# Reading a minibinder interface one variant at a time

The target is the transcription factor CBF/NF-Y/archaeal histone domain-containing protein from Mesangiospermae, and the sequence shown may be one domain of it. The binder is a minibinder of 67 residues.

Target sequence: MEPMDIVGKSKEDVSLPKSTMFKIIKEMLPPDVRVARDTQDLLVECCVEFINLVSSESNEVCNREDKKTIAPEHVLKALEVLGFGEYIEEVYAAYEHHKLETLR

Starting design: DDDDDDSEEEEKKIKKAFRRFKKLLILSMLVVADDNEDKENFSEKEFKKMVLAEAKFKEALKSLPKQ

Predicted starting complex, target first:
């Protein structure tokens, strides 16, 4: 956790709905997998941290390009900067599929 | 020990699910950004809120290939 007095970043009060996130995480687990409560809480916190980290970097990229709204290319750049580049190829393919389905 | 073998298998399934969940989150971020790219004041806070919206997670889950 960063110090409360974080320069260059606003204190984001993002109240992430833990019950919603856990519900989605549970859907991704096989139904016979039992997850200890402490592990469930850790997974949710890791996901929250991941969302905050990528969103914050995406916002910084957006600001450097003098844009007002985070665009997909800003998210992709943030992923590379943060070391998550290995996800880009697979996720980008799924994203393009989603765009084609939405255009219908 | 043999008792830990089942725990190790469950940990592998959890790790795989978490990796898949990260892909889902990235996909949701891309979709949310694309849907709102032409808005003039779509803040980081609003971006995060929409990424977490249940409808976006469900839509992204359909688009993500199963392992």
């Amino acid at each position: 956790m960063e110090p409360m007095d974080i320069v260059g970043k606003s204190k984001e009060d993002v109240s992430l709905p833990k019950s919603t996130m856990f519900k989605i995480i549970k859907e991704m687990l096989p139904p016979d997998v039992r997850v200890a409560r402490d592990t469930q809480d850790l997974l949710v916190e890791c996901c929250v941290e991941f969302i905050n980290l990528v969103s914050s970097e995406s916002n910084e990229v957006c600001n450097r390009e003098d844009k007002k709204t985070i665009a997909p290319e800003h998210v992709l750049k943030a992923l590379e900067v943060l070391g998550f580049g290995e996800y880009i190829e697979e996720v980008y393919a799924a994203y393009e599929h989603h765009k084609l389905e939405t255009l219908r | 020990d043999d008792d830990d073998d089942d725990s190790e298998e469950e940990e592998k399934k959890i790790k795989k699910a978490f990796r898949r969940f990260k892909k889902l989150l990235i996909l949701s971020m891309l979709v949310v950004a694309d849907d709102n790219e032409d808005k003039e004041n779509f803040s980081e806070k609003e971006f995060k809120k929409m990424v977490l919206a249940e409808a976006k997670f469900k839509e992204a889950l359909k688009s993500l290939p199963k392992q």

Nobody has measured binding here: every structure and every effect described comes from a prediction model.

The site on the target is mostly a greasy groove between helices. Its floor includes Ile24, Met28, Leu43, Cys47, Phe50, Ile51, Val75 and Leu79. Glu86, Tyr87, Glu90, Val91, Tyr95 and His98 line one side, and loops around Pro30 and Thr69 close the ends. In the starting design, the binder's helix 1 lies along the groove, with nonpolar residues such as Phe18, Phe21, Ile26 and Leu30 facing in and Arg19 and Lys23 pairing with the target's Glu86 and Glu90. A loop and helix 2 cover the area near Ser55 and Thr69. Helix 3 has little steady contact.

Each variant below is built on the working design, which is the best design so far.

## Variant 1: glycine for Ala33, aspartate for Glu54

What happens with glycine in place of Ala33 and aspartate in place of Glu54? Ala33, in helix 1, rests against the target's Ala71 and Pro72. Glu54, in helix 3, has no steady partner.

Result: The modelled interface neither improves nor deteriorates, and the working design stays as it is. Gly33 keeps only light contact with the target's Ile70, Ala71 and Pro72, while Asp54 grazes Thr20. Both replacements are small changes in size, which may be why little is lost.

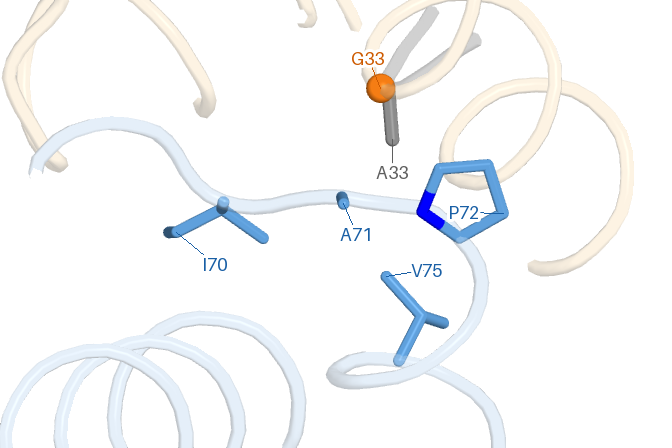
Glycine in place of the binder's Ala33, near the target's Ile70, Ala71, Pro72 and Val75, with the old side chain gray, the new one orange and target residues blue. Only one of the repeated predictions is pictured each time, with dashes for its possible hydrogen bonds; the discussion ignores those that don't recur across predictions.

## Variant 2: tyrosine for Arg19, alanine for Glu40, serine for Phe47

Can the interface accept tyrosine in place of Arg19, alanine in place of Glu40 and serine in place of Phe47? Arg19, in helix 1, forms a salt bridge with the target's Glu86 and lies against Tyr87. Glu40, in the loop, lightly touches Lys68 and Thr69. Phe47, in helix 2, covers Ser55 and Ile70.

Result: The predicted effect is strongly negative, so the working design is unchanged. The model no longer places the binder reliably, and no new contacts can be read. Serine is smaller and more polar than phenylalanine and tyrosine lacks arginine's charge, so either change may contribute.

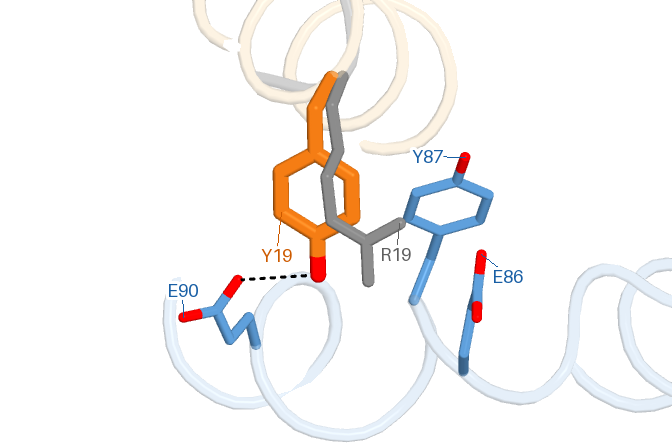
Tyrosine in place of the binder's Arg19, beside the target's Glu86, Tyr87 and Glu90.

## Variant 3: isoleucine for Ala17, tyrosine for Glu54

Is there room for isoleucine in place of Ala17 and tyrosine in place of Glu54? Ala17, in helix 1, sits close against the target's Met28 and Leu29. Glu54 has no steady contact.

Result: This pair is computed to be highly unfavorable, and neither replacement is kept. The binder's placement becomes unreliable, leaving no contacts to interpret. Both new side chains are bulkier than the old ones, so crowding is a plausible cause, though the pair cannot show at which position.

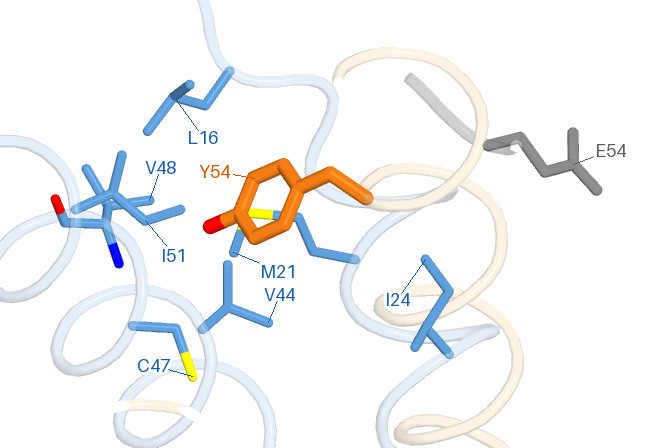
Tyrosine in place of the binder's Glu54, laid onto the earlier design's pose, near the target's Leu16, Met21, Ile24, Val44, Cys47, Val48 and Ile51.

## Variant 4: histidine for Asn36, tyrosine for Phe47, methionine for Gln67

Does position 47 accept another aromatic residue? Here tyrosine stands in place of Phe47, which covers the target's Ser55 and Ile70. Histidine also comes in place of Asn36, which brushes Thr69 from the end of helix 1, and methionine in place of Gln67, which touches nothing steadily.

Result: The modelled interface deteriorates sharply, and the working design carries on without these changes. Tyr47 now meets the target's Leu16 and Ile51 instead of Ser55 and Ile70. His36 still only brushes Thr69, and Met67 remains free. Elsewhere, Glu37 loses Ala71 and Lys39 loses its backbone hydrogen bond to Thr69. Tyrosine's added hydroxyl makes it larger and more polar than phenylalanine, which may suit this spot poorly.

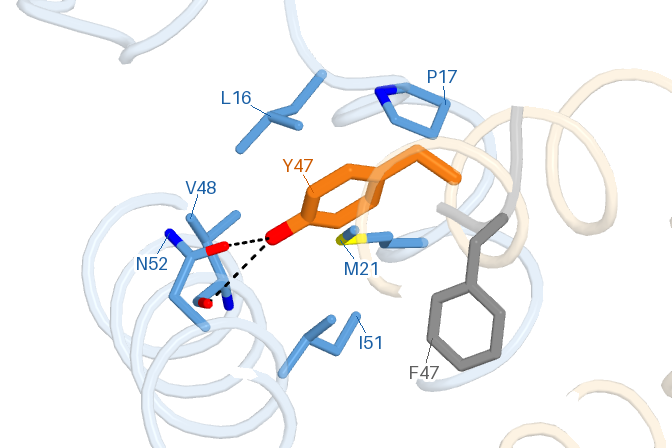
Tyrosine in place of the binder's Phe47, with the old binder laid onto the new pose, near the target's Leu16, Pro17, Met21, Val48, Ile51 and Asn52.

## Variant 5: valine for Lys13, methionine for Leu24, tryptophan for Glu40

What follows from valine in place of Lys13, methionine in place of Leu24 and tryptophan in place of Glu40? Lys13, early in helix 1, lies on the target's Pro30 and Val33. Leu24 rests on Met28, and Glu40 lightly touches Lys68 and Thr69.

Result: The set is computed to be unfavorable, and none of it is carried forward. Val13 keeps both of its partners, Met24 adds the target's Ile24, and Trp40 retains only a light touch on Thr69. Meanwhile, the binder's Ile14 loses Val33 and Glu44 loses its hydrogen bond to Asn59. These contacts do not clearly explain the decline.

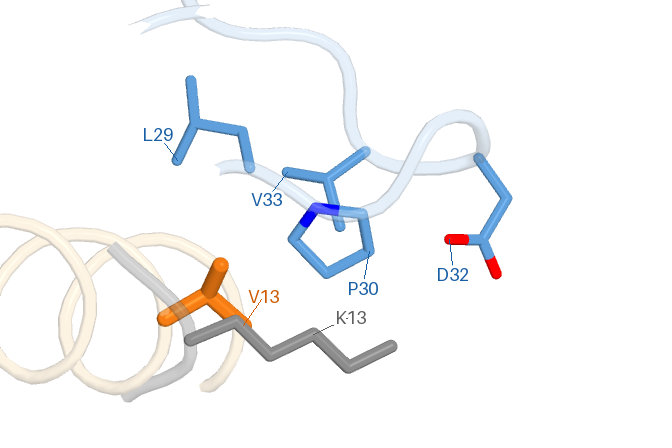
Valine in place of the binder's Lys13, near the target's Leu29, Pro30, Asp32 and Val33.

## Variant 6: serine for Val31, asparagine for Gln67

Does a polar residue work as well beside the target's His98? Serine comes in place of Val31, which lies against His98 from helix 1, and asparagine in place of Gln67, which has no steady contact.

Result: The predicted effect is neutral, and the working design keeps Val31 and Gln67. Ser31 still lies against His98, and Asn67 touches nothing. Serine is small and polar, which may be acceptable beside a histidine.

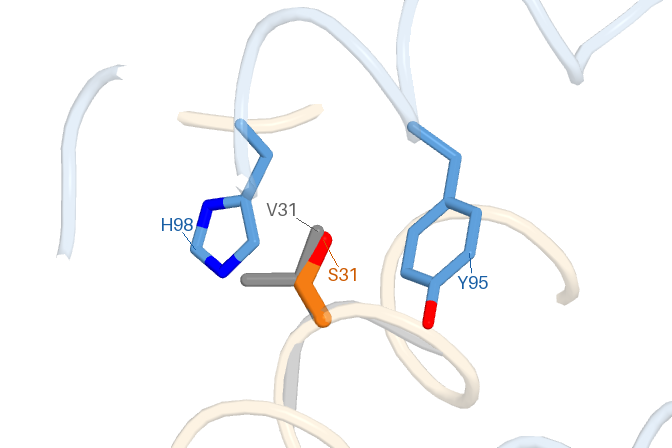
Serine in place of the binder's Val31, near the target's Tyr95 and His98.

## Variant 7: methionine for Lys22, aspartate for Lys39, valine for Glu44

What if three charged residues change together? Methionine comes in place of Lys22, which touches the target's Phe50 and hydrogen-bonds to Tyr87. Aspartate comes in place of Lys39, whose backbone hydrogen-bonds to Thr69. Valine comes in place of Glu44, which touches Ser55 and Asn59, hydrogen-bonds to Asn59 and the backbone of Ser56, and sits near the like-charged Glu12.

Result: No net change is predicted, so the working design stands. Met22 keeps Phe50 and Tyr87 and adds Phe84. Asp39 preserves the backbone hydrogen bond. Val44 gives up its hydrogen bonds but leaves the like charge behind and gains Ile70. New nonpolar contact may offset the lost polar bonds.

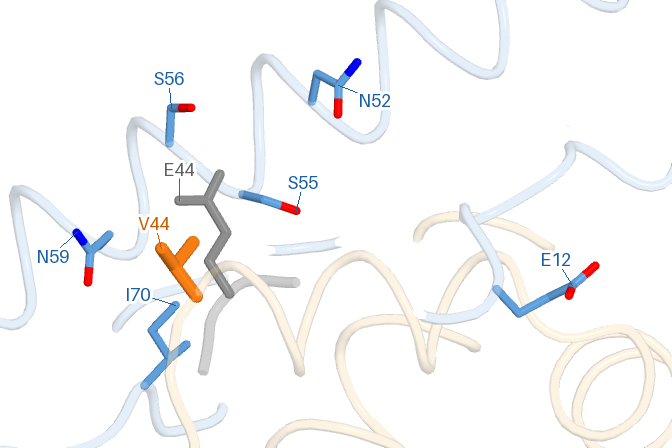
Valine in place of the binder's Glu44, near the target's Glu12, Asn52, Ser55, Ser56, Asn59 and Ile70.

## Variant 8: tyrosine for Leu27, phenylalanine for Lys48, glutamine for Glu54

Do two larger aromatic residues help? Tyrosine comes in place of Leu27, which sits in helix 1 against the target's Val91, Ala94 and Tyr95. Phenylalanine comes in place of Lys48, which touches Val14, Ile51, Asn52 and Ser55 from helix 2 and hydrogen-bonds to Asn52. Glutamine comes in place of Glu54, which has no steady contact.

Result: The modelled interface deteriorates, and these replacements are dropped. Tyr27 keeps its three partners and adds His98. Phe48 meets only Pro17 and Ile51, and Gln54 remains without a partner. With gains at one position and losses at another, the contacts do not single out a cause.

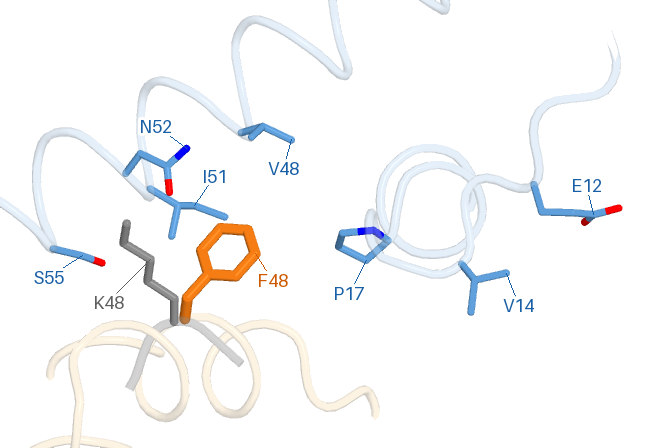
Phenylalanine in place of the binder's Lys48, near the target's Glu12, Val14, Pro17, Val48, Ile51, Asn52 and Ser55.

## Variant 9: threonine for Asn41, histidine for Phe42

How much depends on the loop? Threonine comes in place of Asn41, which brushes the target's Thr69, and histidine in place of Phe42, which rests on the same residue.

Result: The change is computed to be neither favorable nor unfavorable, and the working design is kept. Thr41 now lies on the target's Lys68, while His42 only grazes Lys68 and Thr69. Glu40 gains a backbone hydrogen bond to Thr69, but Arg19 loses its salt bridge with Glu86. These gains and losses may roughly balance.

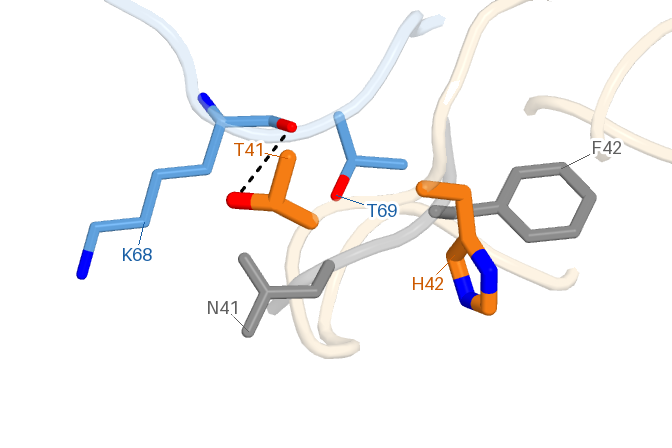
Histidine in place of the binder's Phe42 and threonine in place of Asn41, near the target's Lys68 and Thr69.

## Variant 10: tryptophan for Ile26, methionine for Asp34, methionine for Glu44

Can the groove hold tryptophan in place of Ile26, which nestles among the target's Phe50, Leu79, Tyr87 and Val91? Methionine also comes in place of Asp34, which touches and hydrogen-bonds to Tyr95, and in place of Glu44, which bonds to Asn59 and the backbone of Ser56.

Result: The predicted effect is strongly negative, and the working design is left alone. The binder's position can no longer be trusted, so its new contacts are unknown. Tryptophan is much larger than isoleucine and may not fit among so many neighbors, but the other two replacements could also contribute.

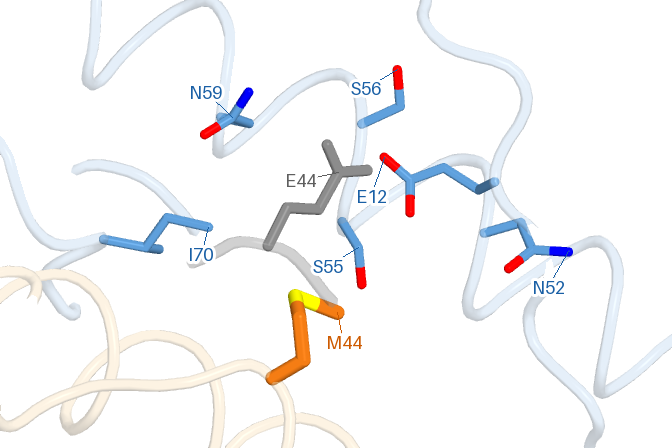
Methionine in place of the binder's Glu44, laid onto the earlier design's pose, near the target's Glu12, Asn52, Ser55, Ser56, Asn59 and Ile70.

## Variant 11: alanine for Leu27, proline for Ala33, phenylalanine for Gln67

What if helix 1 takes alanine in place of Leu27 and proline in place of Ala33? Leu27 covers the target's Val91, Ala94 and Tyr95, and Ala33 rests on Ala71 and Pro72. Phenylalanine also comes in place of the unattached Gln67.

Result: The modelled interface deteriorates severely, and nothing is carried forward. No dependable placement remains from which to read contacts. Alanine fills less space than leucine, and proline is generally a poor fit within a helix, so either may be involved.

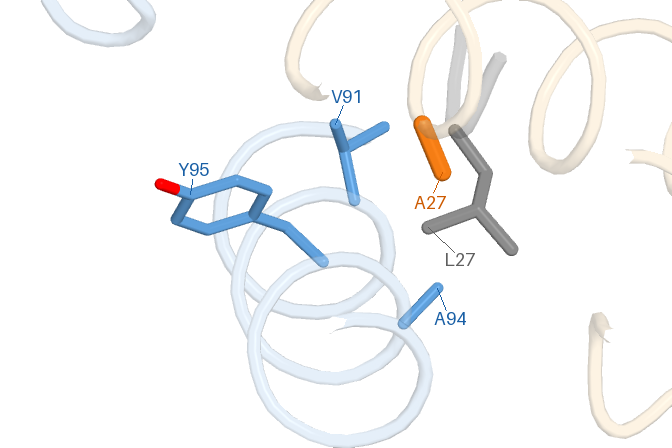
Alanine in place of the binder's Leu27, near the target's Val91, Ala94 and Tyr95.

## Variant 12: glutamine for Glu37, methionine for Lys39, arginine for Phe47

Does a positive charge suit position 47? Arginine comes in place of Phe47, which covers the target's Ser55 and Ile70. Glutamine comes in place of Glu37, which touches Ala71 near the like-charged Glu73, and methionine in place of Lys39, whose backbone hydrogen-bonds to Thr69.

Result: The set is computed to be highly unfavorable, and the working design remains in place. The whole binder shifts. Arg47 touches Ile51 and Asn52 and hydrogen-bonds to Asn52, Gln37 makes a backbone hydrogen bond to Thr69, and Met39 engages Ile70. Arginine is charged where phenylalanine is nonpolar, which may explain part of the loss.

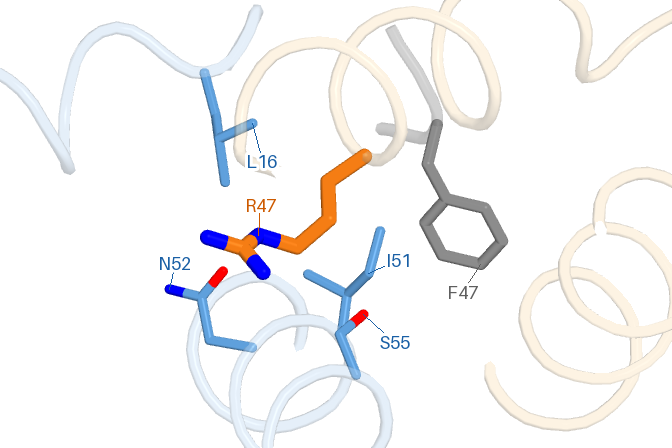
Arginine in place of the binder's Phe47, with the old binder laid onto the new pose, near the target's Leu16, Ile51, Asn52 and Ser55.

## Variant 13: leucine for Lys48, isoleucine for Leu52

Can helix 2 take leucine in place of Lys48 and isoleucine in place of Leu52? Lys48 touches the target's Val14, Ile51, Asn52 and Ser55 and hydrogen-bonds to Asn52. Leu52 lies on Leu16, Pro17 and Met21.

Result: The modelled interface holds steady, and the working design does not change. Leu48 keeps Val14, Ile51 and Ser55 but loses Asn52. Ile52 keeps Leu16 and exchanges Pro17 and Met21 for Ile51. Nonpolar contact is largely preserved, which may account for the even outcome.

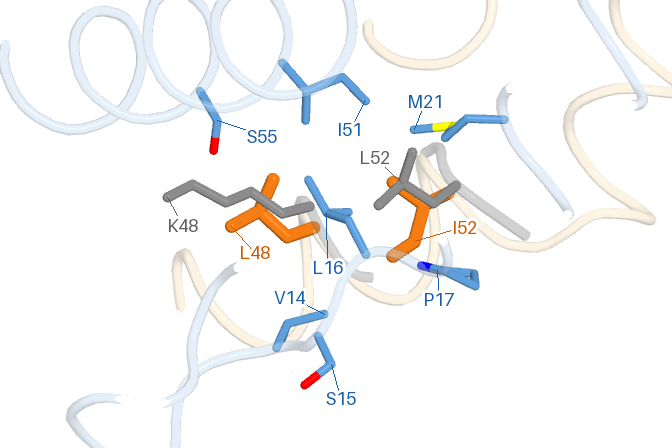
Isoleucine in place of the binder's Leu52 and leucine in place of Lys48, near the target's Val14, Ser15, Leu16, Pro17, Met21, Ile51 and Ser55.

## Variant 14: glutamate for Asp34, leucine for Phe57

What does one extra carbon do at position 34? Glutamate comes in place of Asp34, which touches and hydrogen-bonds to the target's Tyr95 from the end of helix 1. Leucine comes in place of Phe57, which has no steady contact from helix 3.

Result: The pair is computed to be favorable, and both replacements join the working design. Glu34 keeps the hydrogen bond to Tyr95 and reaches Lys99, while Leu57 meets Ile24. Glutamate is longer than aspartate and opposite in charge to lysine, a likely advantage, though the two replacements are not separated.

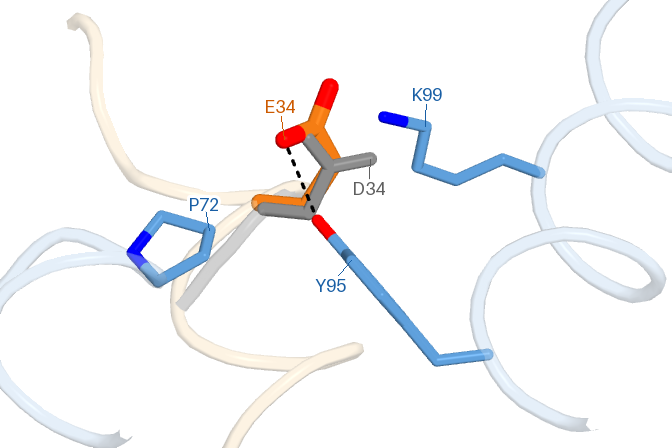
Glutamate in place of the binder's Asp34, near the target's Pro72, Tyr95 and Lys99.

## Variant 15: proline for Asp2, tyrosine for Asp6, alanine for Lys13

Can the binder's front end do more? Proline comes in place of Asp2 and tyrosine in place of Asp6, neither of which has a steady partner. Alanine comes in place of Lys13, which lies on the target's Pro30 and Val33.

Result: The predicted effect is positive, and all three replacements enter the working design. Tyr6 touches Thr39 and hydrogen-bonds to it and to the backbone of Ala36. Ala13 keeps Pro30 but gives up Val33, and Pro2 remains free. Tyrosine offers both an aromatic ring and a hydroxyl, so Tyr6 is a plausible contributor, but the set does not isolate it.

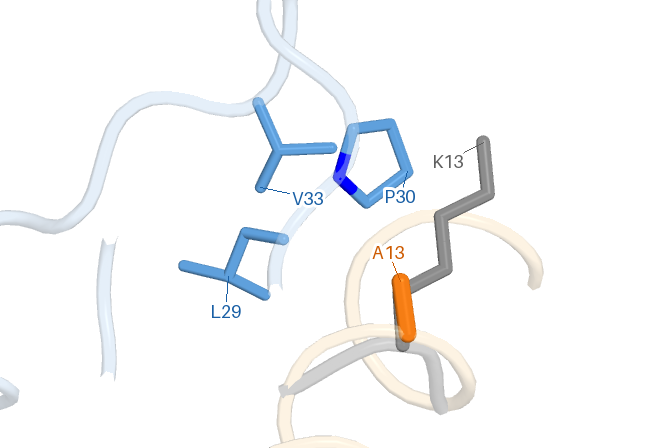
Alanine in place of the binder's Lys13, near the target's Leu29, Pro30 and Val33.

## Variant 16: valine for Ala17, asparagine for Arg20, histidine for Leu27

How does helix 1 respond to valine in place of Ala17, asparagine in place of Arg20 and histidine in place of Leu27? Ala17 sits on the target's Met28 and Leu29, Arg20 on Met28, and Leu27 on Val91, Ala94 and Tyr95.

Result: The modelled interface deteriorates, and the working design keeps its earlier residues. Val17 adds Ile25, while Asn20 and His27 retain their old partners. Contact alone therefore does not explain the loss. Histidine is more polar than leucine, which may be a poorer match for this largely nonpolar patch.

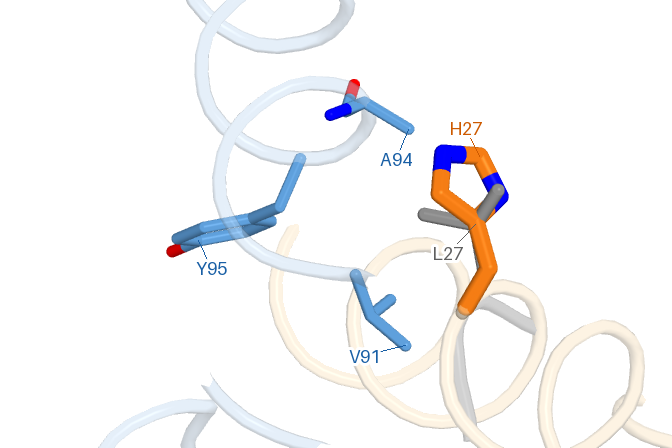
Histidine in place of the binder's Leu27, near the target's Val91, Ala94 and Tyr95.

## Variant 17: isoleucine for Leu25, leucine for Glu44

Does it matter if isoleucine comes in place of Leu25 and leucine in place of Glu44? Leu25 lies on the target's Phe50. Glu44 touches Ser55 and Asn59 and hydrogen-bonds to Ser55 and the backbone of Ser56.

Result: The predicted effect is flat, and neither replacement is adopted. Ile25 keeps Phe50 and adds Ile51. Leu44 still touches Ser55 and Asn59 but loses the hydrogen bonds. Isoleucine matches leucine in size and polarity, and the added nonpolar contact may offset the lost polar bonds.

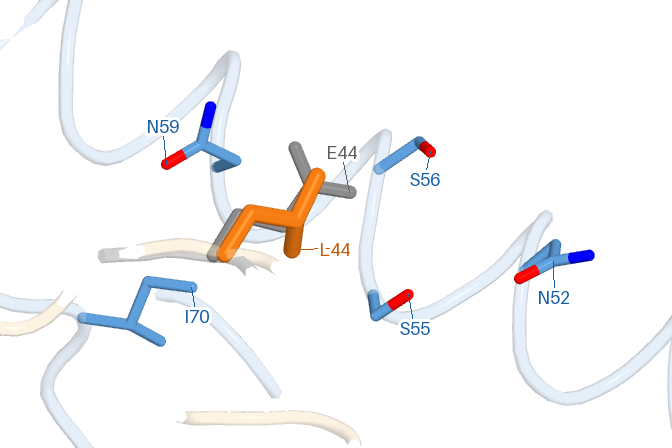
Leucine in place of the binder's Glu44, near the target's Asn52, Ser55, Ser56, Asn59 and Ile70.

## The overall best design

The best design overall is the one reached with variant 15. It carries Pro2, Tyr6, Ala13, Glu34 and Leu57, and is predicted to be far better than the starting design.

Best design: DPDDDYSEEEEKAIKKAFRRFKKLLILSMLVVAEDNEDKENFSEKEFKKMVLAEAKLKEALKSLPKQ

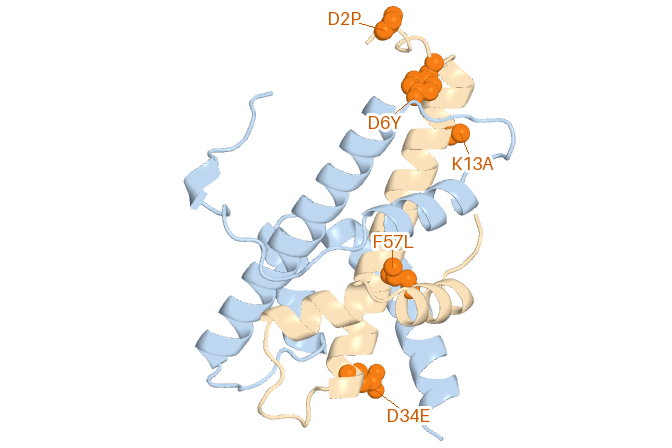
The whole final complex, with the target pale blue, the binder pale orange and the side chains that differ from the start shown as orange spheres.

## What this target wants from a binder

The predictions favor a mostly nonpolar helix 1 in the groove. Ile14, Phe18, Phe21, Ile26, Leu27 and Leu30 carry much of the contact. At position 27, tyrosine, alanine and histidine all appear in unfavorable sets, so leucine is the safest choice, although none was tested alone. Position 17 seems to want a small residue: isoleucine and valine both arrive with losses, again in company. Tryptophan at 26 and proline at 33 are best avoided on the same cautious grounds, while glycine at 33 appears tolerable.

Along the edge, positive residues at 19 and 23 suit the target's Glu86 and Glu90, and an acidic residue at 34 suits Tyr95, with glutamate also reaching Lys99. In helix 2, phenylalanine at 47 is worth keeping, since serine, tyrosine and arginine all come with large predicted losses. Position 44 is more flexible: glutamate, valine and leucine perform alike, and methionine fails only alongside other changes. Position 48 appears to accept lysine or leucine.

Finally, the outer parts of the binder deserve attention. Tyrosine at 6 and leucine at 57 each add contact within favorable sets, though their separate contributions remain unknown.